# Substitutions in an antibody Fv designed against a SinR family protein

An aspartate on one of the target's helices stood out in the modeled site, with an arginine, a tyrosine and another aspartate from the binder gathered around it. The target was a SinR family protein from Actinomycetes, possibly a single domain of it, and the binder was an antibody Fv made of VH and VL chains.

Target sequence: MTAYLVSYDLKAPGKNYDSLIKYLKSHTNWWHHLGSTWVIVTNLSATQLRDGIAEHADDNDKFLVVKSGGIGAWSGFSTEGSEWLRKQL

Starting design: VH: QVHLVQSGSELKKPGASVKVSCKASGYSLTDLEIKWVRQAPGQGLEWMGWIEPEEGKQAYAQGFTGRFVFSLDTSVDTAFLEISSLKTEDTGIYYCATDDYSSGNRFERRGPGFGVWGRGTLVTVSS VL: QSVLTQPPSASGTPGQSVNISCSGSSSDFPIYSVYWYQQLPGTAPKLLIYRNNKRLSGVPDRFSGSKSDTSASLAISGLRSEDEADYYCATLIVPNYAMLFGGGTKLTVL

Predicted starting complex, target first:
């Protein structure tokens, strides 16, 4: 299992949002406490996760997948959101 | 352009082993995920699984978790499928495939997945 | 287990249009992308359509794909003798990044 930070910038938000959200939540372990940024824990590679996201995005959309280095800092999240990050990064 | 060159036909007896090769050209194997697909005589396409060099991950479809082993040798840009303890029902054509990288690299993927296929390797297992 | 069901055969005459159907059994079929492959006799599969309805570069525009919540269809207009082949639908099953193939449809051009 590898933790990835996933971020996207959707140029024409609309009908693809629900499909993308459903895909990201289809991973059994996910975190979404920012607008367009998630942490996804998966057995996929970064390339495979990027390609899965691409199935639910338009050609003009931008997205980035980066493997967690295991170290982070944050502010402003709920206790549940903060504890999840502490355990899963 | 990515091109996959597969090894030639194999004739084997039950109980033997076979190692099928899939050489990548036009692109480094370090940037490719290799997928394997089997086609038994007169039958449809059957997903076997994938192997990738990025994190050293691999996955096998149900029914391919035992005698089938994927490997990569990036020093010669070649993926391998090894089948041990061959059975007559292993007879078929074994394809390798990868994603189409237009003019970019795997970081900037532009093409569809599964767009590039080797010609297949026929493995015949008979007594 | 997910299953993609295709008719085992289809036929048409030159110049006709044909449709090849692909029915999905999974409740997640609406979010899976459908791919279509052509396999000419004695050759490797060739990708025609990806992400439901997008033609691969170099594929004639007489090939088109469509998808609903329960099925997908490959349409071939202006049928030609060289279109005689096996046609497979497939879905990319995420999150496990696996391909599920239909059983294939043998198209005969009479």
């Amino acid at each position: 299992m590898t933790a990835y930070l996933v971020s996207y910038d959707l140029k024409a938000p609309g009908k693809n949002y629900d499909s993308l959200i459903k895909y990201l939540k289809s991973h059994t372990n996910w975190w979404h406490h920012l607008g367009s940024t998630w942490v996804i824990v998966t057995n996929l590679s970064a390339t495979q996760l990027r390609d899965g996201i691409a199935e639910h995005a338009d050609d003009n959309d931008k997205f980035l997948v980066v493997k967690s280095g295991g170290i982070g800092a944050w502010s402003g999240f709920s206790t549940e959101g903060s504890e999840w990050l502490r355990k899963q990064l | 352009q990515v091109h996959l060159v597969q090894s030639g036909s194999e004739l084997k007896k039950p109980g033997a082993s076979v190692k099928v090769s899939c050489k990548a050209s036009g692109y480094s194997l370090t940037d490719l995920e290799i997928k394997w697909v089997r086609q038994a005589p007169g039958q449809g396409l059957e997903w076997m699984g994938w192997i990738e060099p990025e994190e050293g991950k691999q996955a096998y479809a149900q029914g391919f978790t035992g005698r089938f082993v994927f490997s990569l040798d990036t020093s010669v840009d070649t993926a391998f499928l090894e089948i041990s303890s061959l059975k007559t029902e292993d007879t078929g054509i074994y394809y390798c495939a990868t994603d189409d990288y237009s003019s970019g690299n795997r970081f900037e993927r532009r093409g569809p997945g599964f767009g590039v296929w080797g010609r297949g390797t026929l493995v015949t297992v008979s007594s | 287990q997910s299953v993609l069901t295709q008719p085992p055969s289809a036929s048409g005459t030159p110049g006709q249009s044909v449709n090849i159907s692909c029915s999905g059994s999974s409740s997640d079929f609406p979010i899976y992308s459908v791919y279509w492959y052509q396999q000419l006799p004695g050759t490797a599969p060739k990708l025609l359509i990806y992400r439901n309805n997008k033609r691969l570069s170099g594929v004639p525009d007489r090939f088109s794909g469509s998808k609903s919540d329960t099925s997908a269809s490959l349409a071939i207009s202006g049928l030609r003798s060289e279109d005689e082949a096996d046609y497979y639908c497939a879905t990319l099953i995420v999150p496990n990044y696996a391909m599920l193939f239909g059983g294939g449809t043998k198209l005969t051009v009479l």

The structures were computed rather than measured, so every effect on binding should be read as a prediction. Numbering runs sequentially along each chain and follows no antibody scheme.

The aspartate was target D51, in a helix that also presented T47, Q48, R50 and E55. In the starting design, CDR-H2 covered the approach to this helix and reached target strand residues T2, Y4 and K67. CDR-H3 lay against target T47, R50 and D51, while VL met target E55 and a second helix bearing K22 and Y23. Each candidate was built on the best design so far and compared with it, and its substitutions were carried forward only if predicted affinity increased.

## The two helices and their edges

The first candidate combined VH E55D, VH R109Y and VL Y97Q. VH E55 had hydrogen-bonded to target Y4 and formed a salt bridge with target K67. VH R109 had packed on target R50 and formed a salt bridge with target D51, while VL Y97 had packed on target Q48 and D51 and hydrogen-bonded to the latter. Predicted affinity decreased sharply. The complex could not be modeled with confidence, leaving no new contacts to interpret. Altering several polar partners at once may have been too disruptive, but no single substitution could be blamed.

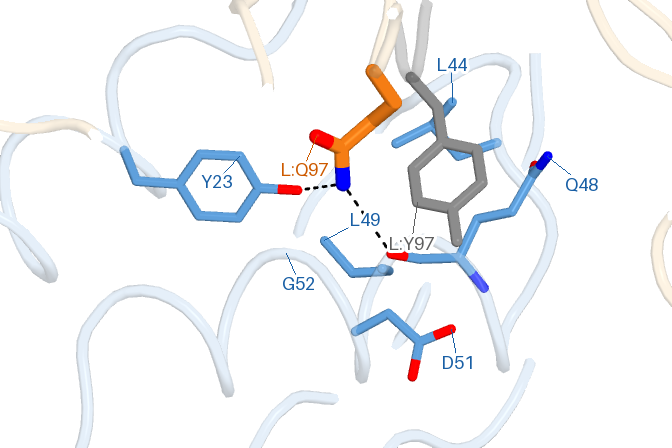
VL Y97Q near target Q48 and D51, with the old side chain in gray, the new one in orange and target residues in blue. Here and below, any dashes link polar atoms that lie close in one sampled model; the text counts only contacts that most of the models share.

VL V94Y enlarged a CDR-L3 residue that had packed on target Y23. Predicted affinity stayed about the same. The tyrosine kept that contact and reached target H56, packing against it and forming a hydrogen bond. There was evidently room for a ring, although the added contacts brought no clear benefit and valine was retained.

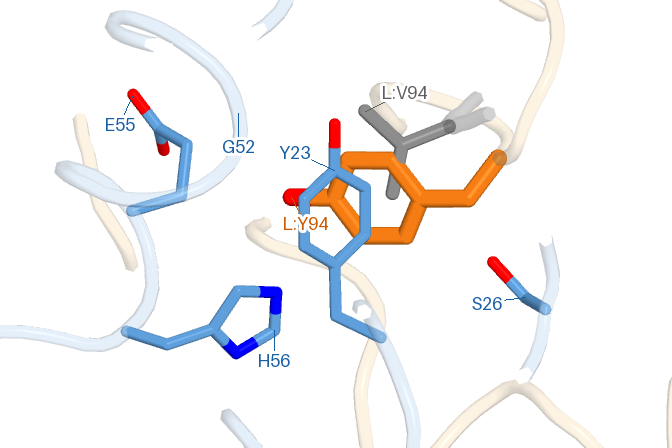
VL V94Y with target Y23 and H56.

In CDR-L1, VL I31T replaced an isoleucine that had rested against target K22. The substitution had little effect on predicted affinity. Threonine packed on target S19 instead, suggesting that this edge of the site could accept a smaller, more polar residue.

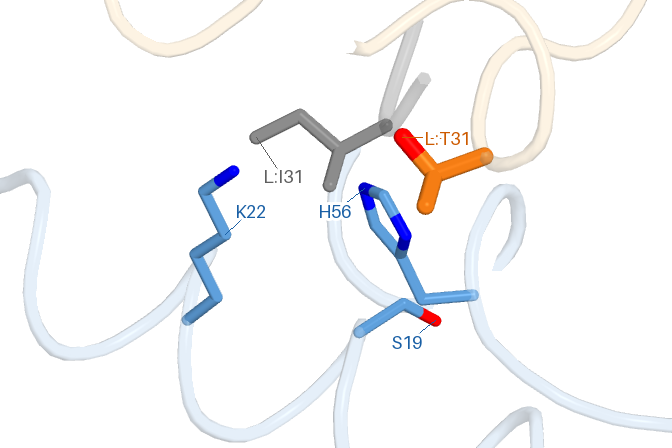
VL I31T beside target S19 and K22.

VH F107M changed a CDR-H3 residue whose backbone had hydrogen-bonded to target R50. Predicted affinity was essentially unchanged. Methionine preserved the bond, as might be expected for an interaction that did not involve the side chain.

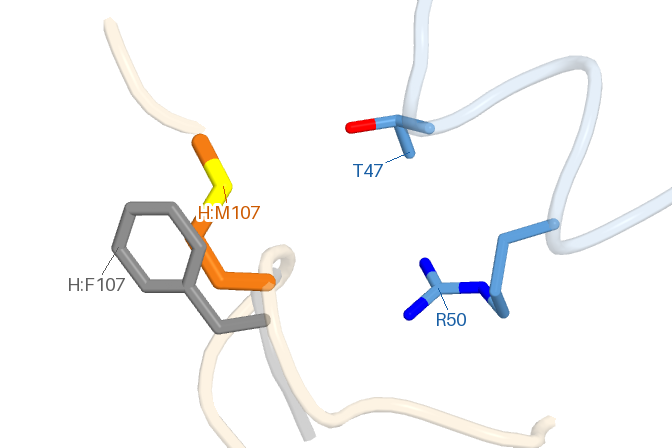
VH F107M with target T47 and R50.

## CDR-H2 and the loop before the helix

VH E52D shortened an acidic side chain that had packed on target S45. Predicted affinity increased, and the candidate became the best design so far. Aspartate kept the packing and added a hydrogen bond to target S45, probably because its shorter reach placed the carboxylate better against the serine.

Its neighbors adjusted as well. VH E54 took over the hydrogen bond to target Y4 from VH E55, gave up its own to target T47 and packed on target S45. VH F107 settled against target T47, while VH K57 lost a bond to the backbone of target N43.

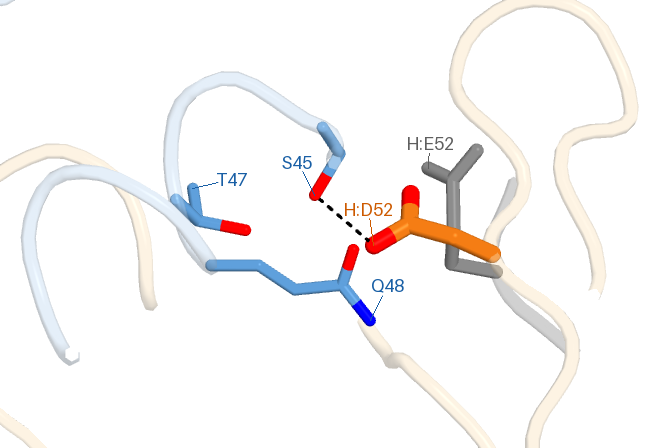
VH E52D among target S45, T47 and Q48.

VH K57H replaced a lysine that had hydrogen-bonded to target T2, Y4 and the L44 backbone and packed on target L44 and S45. The result was a large decrease in predicted affinity. Histidine bonded only to the backbone of target N43 and L44. It probably lacked the length to lie along the loop and still reach the strand residues, and it would also have been mostly uncharged beside the acidic residues of CDR-H2.

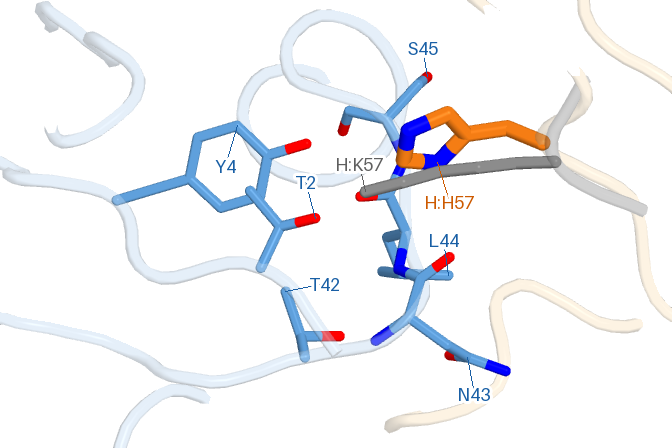
VH K57H with target T2, Y4, N43, L44 and S45.

## CDR-H3 and its flanking loops

VH R109L removed an arginine that, in the best design so far, only grazed target R50 and D51. Predicted affinity decreased. Leucine packed on target R50, but VH F107 lost contact with target T47, as did VL I31 with target S19. A positive charge near target D51 may have been useful even without close contact.

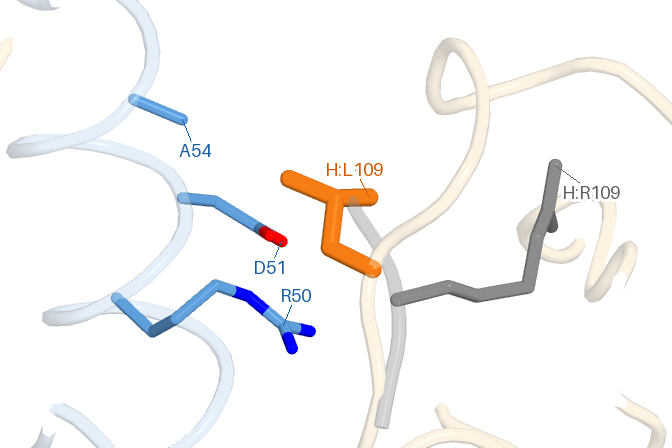
VH R109L near target R50, D51 and A54.

VH E54S, F107L and G111E were tested together. VH E54 had hydrogen-bonded to target Y4 and the A46 backbone and packed on target S45. VH F107 had packed on target T47, and VH G111 had made no steady contact. This combination lowered predicted affinity.

Neither the serine nor the new glutamate engaged the target, and leucine made only the backbone bond to target R50. VH E55 took over the former contacts of VH E54 but lost its salt bridge with target K67. One glutamate apparently could not do the work of two, although the other substitutions may have contributed.

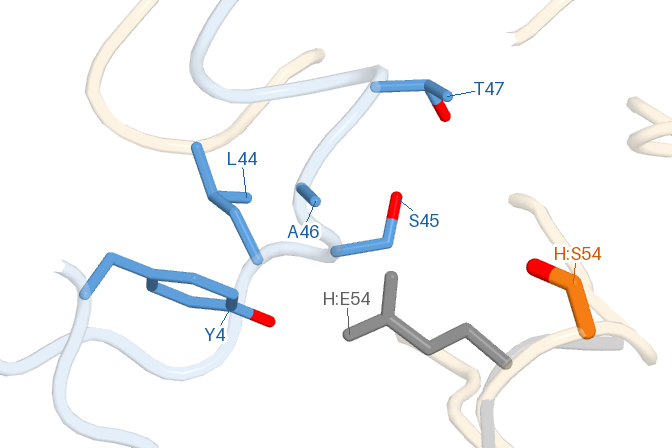
VH E54S with target Y4, S45, A46 and T47.

Another candidate joined VH F107L with VL S33D and Y97S. VH F107 had packed on target T47, and VL S33 had hydrogen-bonded to target E55. VL Y97 had packed on target L44, Q48 and D51 and hydrogen-bonded to the last of these. A decrease in predicted affinity followed.

Leucine again made only the backbone bond to target R50, and VL S97 touched only target Q48. VL D33 placed a negative charge against target E55, where a hydroxyl had been. Repulsion and lost packing were both plausible causes, and they could not be separated.

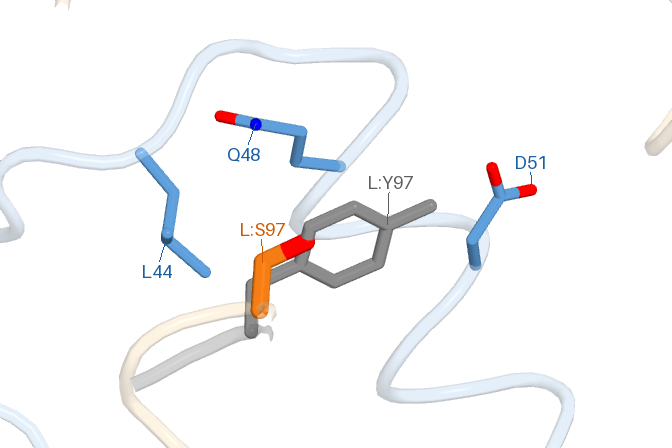
VL Y97S with target L44, Q48 and D51.

VH E108N was paired with VL Y97H. The glutamate had made only marginal contact with target R50, whereas the tyrosine had lain against target L44 and Q48 and bonded to target D51. Predicted affinity increased, and both substitutions were carried forward.

Asparagine remained marginal, while histidine packed on target L44 and Q48 without contacting target D51. Elsewhere, VH E54 gained packing on target A46 and VH K57 lost its bond to target Y4. These contacts did not readily explain the gain. Removing a negative charge near an acidic helix may have helped, but neither substitution was tested alone.

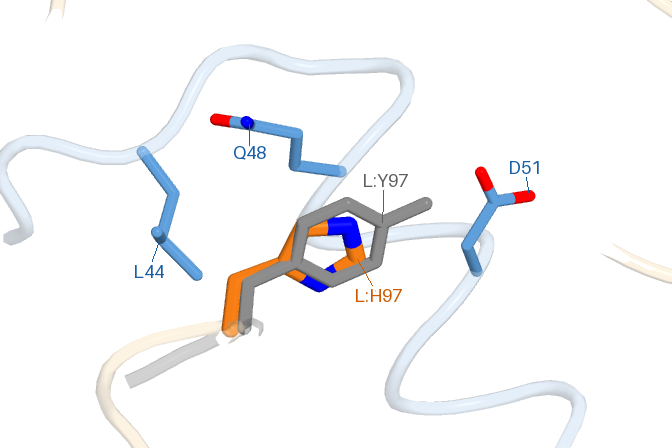
VL Y97H beside target L44, Q48 and D51.

## Around target S45 and E55

VH D52G was combined with VL K54S and N96D. VH D52 had packed on and hydrogen-bonded to target S45, VL K54 had formed a salt bridge with target D59, and VL N96 had brushed target L44. Predicted affinity decreased for this candidate.

Glycine and serine made no steady contacts, and the new aspartate stayed at the margin. VH E33 switched its hydrogen bond from target Q48 to S45, and VH E54 lost its hold on target Y4 and S45. Either the rearranged network or the missing salt bridge could have accounted for the result.

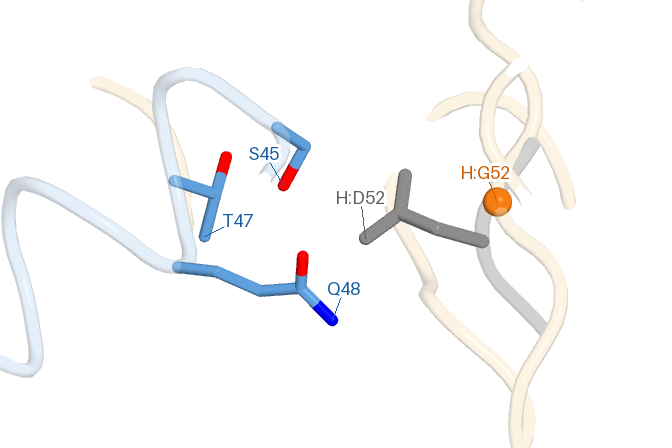
VH D52G with target S45, T47 and Q48.

VH D52N, tested alone, swapped the aspartate bonded to target S45 for a neutral amide of similar size. Predicted affinity fell steeply. Asparagine nevertheless hydrogen-bonded to both target S45 and T47, although it no longer packed on the serine and VH K57 lost its packing on target N43. The negative charge may have helped organize CDR-H2, but the contacts did not explain why this candidate fared worse than the one containing glycine.

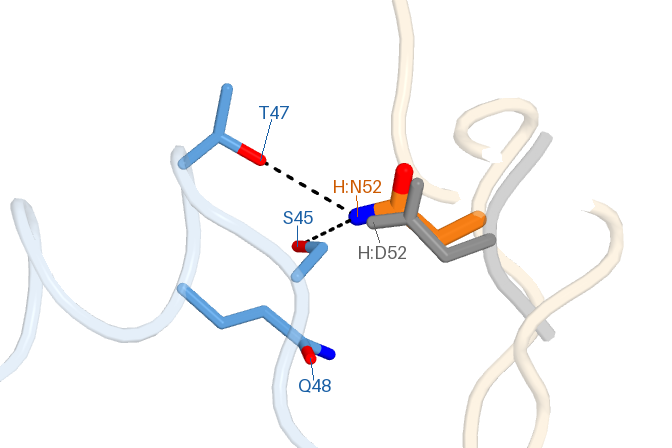
VH D52N near target S45, T47 and Q48.

VL Y35R and P95I were introduced together. The tyrosine had packed on and hydrogen-bonded to target E55, and the proline had packed on target S26 and H27. The pair decreased predicted affinity.

Arginine formed a salt bridge with target E55, but VL R51 lost its own bridge to that residue and turned toward target D59. Isoleucine touched only target H27. The new charge seemed merely to displace an existing partner, and losing proline may also have loosened CDR-L3.

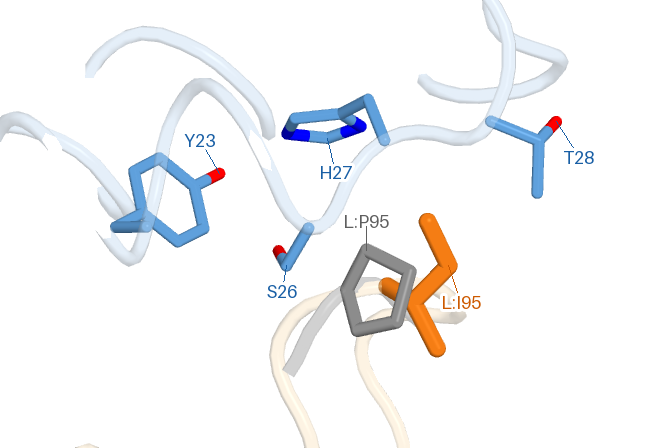
VL P95I with target S26 and H27.

## CDR-L3, CDR-H3 and the rim of the site

VH G111A, VL L56P and VL V94Y made up one candidate. Neither VH G111 nor VL L56 had contacted the target steadily, and VL V94 had packed on target Y23. Predicted affinity increased, and all three substitutions entered the best design so far.

The tyrosine again spanned target Y23 and H56, hydrogen-bonding to the histidine. Alanine just reached target D51, and proline made no steady contact. VL H97 moved from target Q48 to hydrogen-bond with target Y23, and VH K57 regained bonds to target Y4 and the L44 backbone. Because VL V94Y alone had been neutral earlier, the gain may have depended on the nearby VL H97 or on loop stiffening by alanine and proline.

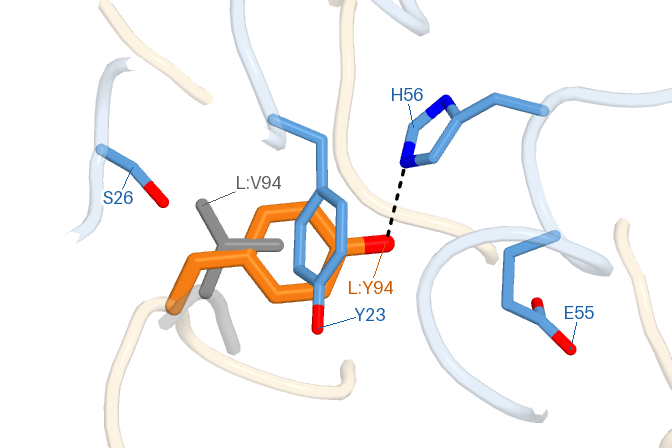
VL V94Y between target Y23 and H56.

VH D99I, F107D and P112R all fell within CDR-H3. VH D99 had sat close to the like charge of target D51, VH F107 had packed on target T47 and bonded to target R50 through its backbone, and VH P112 had made no steady contact. Predicted affinity showed no clear change.

Isoleucine barely reached target D51, the new aspartate barely reached target R50, and arginine did not engage the target. VH Y101 gained a hydrogen bond to target D51, while VH E54 and K57 lost theirs to target Y4. Relief of charge repulsion may have offset the lost contacts.

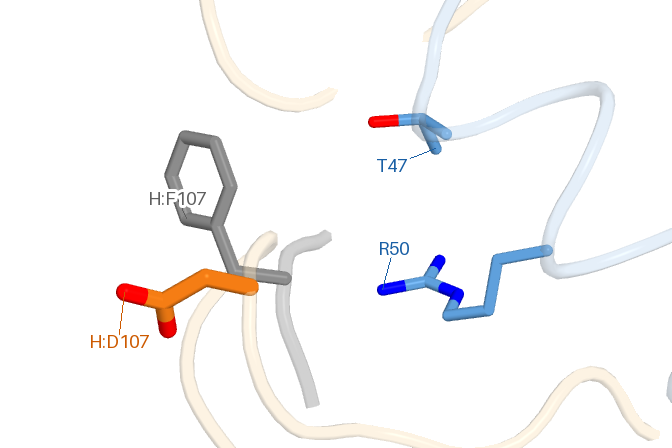
VH F107D with target T47 and R50.

VH K57N was tested with VH R110Y. The lysine had bonded to target T2, Y4 and the L44 backbone while lying along target N43 to S45. The arginine had packed on target D59 and bonded to its backbone. Together the substitutions decreased predicted affinity.

Asparagine bonded only to the backbone of target N43, and tyrosine packed on target D51 and A54 instead of D59. As with histidine, a shorter residue at VH position 57 failed to reach the strand residues, a likely though not isolated cause.

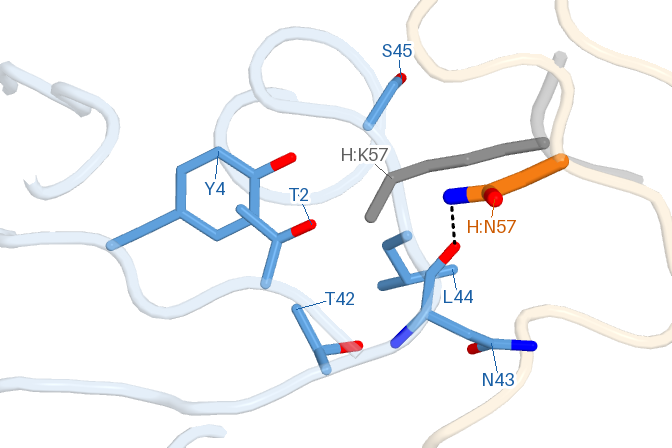
VH K57N with target T2, Y4 and N43.

VH P112R, on its own, replaced the proline that had no steady target contact. Predicted affinity held about level. Arginine made no steady contact either, and the minor shifts elsewhere, including a lost bond between VH R106 and target T47, had no clear net effect. The position appeared to lie outside the working interface.

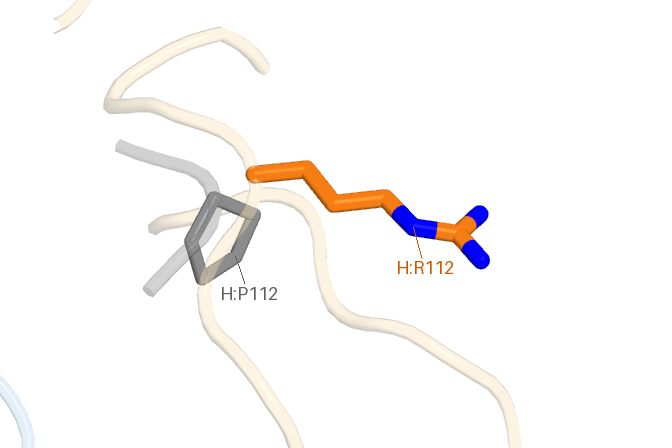
VH P112R, with no target residue close enough to be drawn.

VH F107G was combined with the reversion VL Y94V. The phenylalanine had packed on target T47 and bonded through its backbone to target R50, and the tyrosine had engaged target Y23 and H56. Predicted affinity decreased greatly.

Glycine kept only the backbone bond, and valine touched only target Y23. VL H97 also lost its contacts with target Y23, and VH R106 lost its bond to target T47. Glycine may have made CDR-H3 too flexible, or the tyrosine may have become important alongside VL H97. The candidate could not distinguish these explanations.

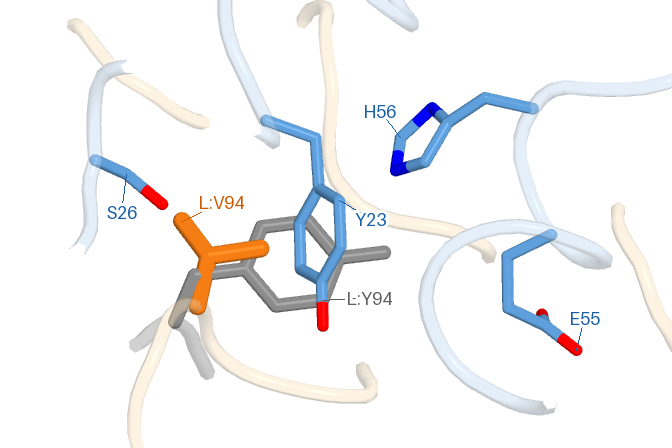
VL Y94V with target Y23 and H56.

## The resulting design

The best design overall carried VH E52D, E108N and G111A with VL L56P, V94Y and Y97H. Its predicted affinity was much higher than that of the starting design, and its interface was modeled with moderate confidence.

Final design: VH: QVHLVQSGSELKKPGASVKVSCKASGYSLTDLEIKWVRQAPGQGLEWMGWIDPEEGKQAYAQGFTGRFVFSLDTSVDTAFLEISSLKTEDTGIYYCATDDYSSGNRFNRRAPGFGVWGRGTLVTVSS VL: QSVLTQPPSASGTPGQSVNISCSGSSSDFPIYSVYWYQQLPGTAPKLLIYRNNKRPSGVPDRFSGSKSDTSASLAISGLRSEDEADYYCATLIYPNHAMLFGGGTKLTVL

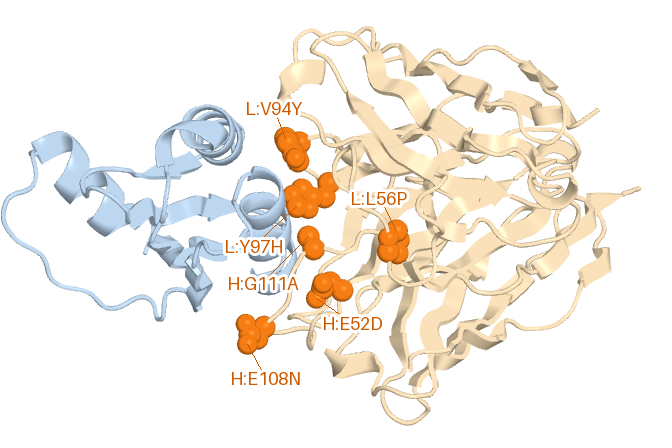
The final complex, with the target in pale blue, the binder in pale orange and side chains that differ from the start as orange spheres.

## What the target wants from a binder

The predictions most clearly favored a short acidic residue at VH 52, facing target S45, and a long lysine at VH 57, reaching target T2 and Y4. With less direct evidence, they supported glutamates at VH 54 and 55 for target Y4, the A46 backbone and K67.

Along the acidic helix, they favored arginine at VH 109 near target D51, and designs that kept VH R110 near target D59 and the hydroxyls of VL S33 and Y35 on target E55. Around target Y23, S26, H27 and H56, the preferred set was VL Y94, P95 and H97, though its support came from combined substitutions. VL 31, VH 107 and VH 112 each tolerated a single replacement without a predicted gain.

The predictions argued against neutralizing VH D52, shortening VH K57 or making VH 109 hydrophobic. More tentatively, they disfavored an acid next to target E55 and the joint loss of the rings at VH 107 and VL 94. An added hydrogen bond or salt bridge was not by itself a reliable sign of higher predicted affinity.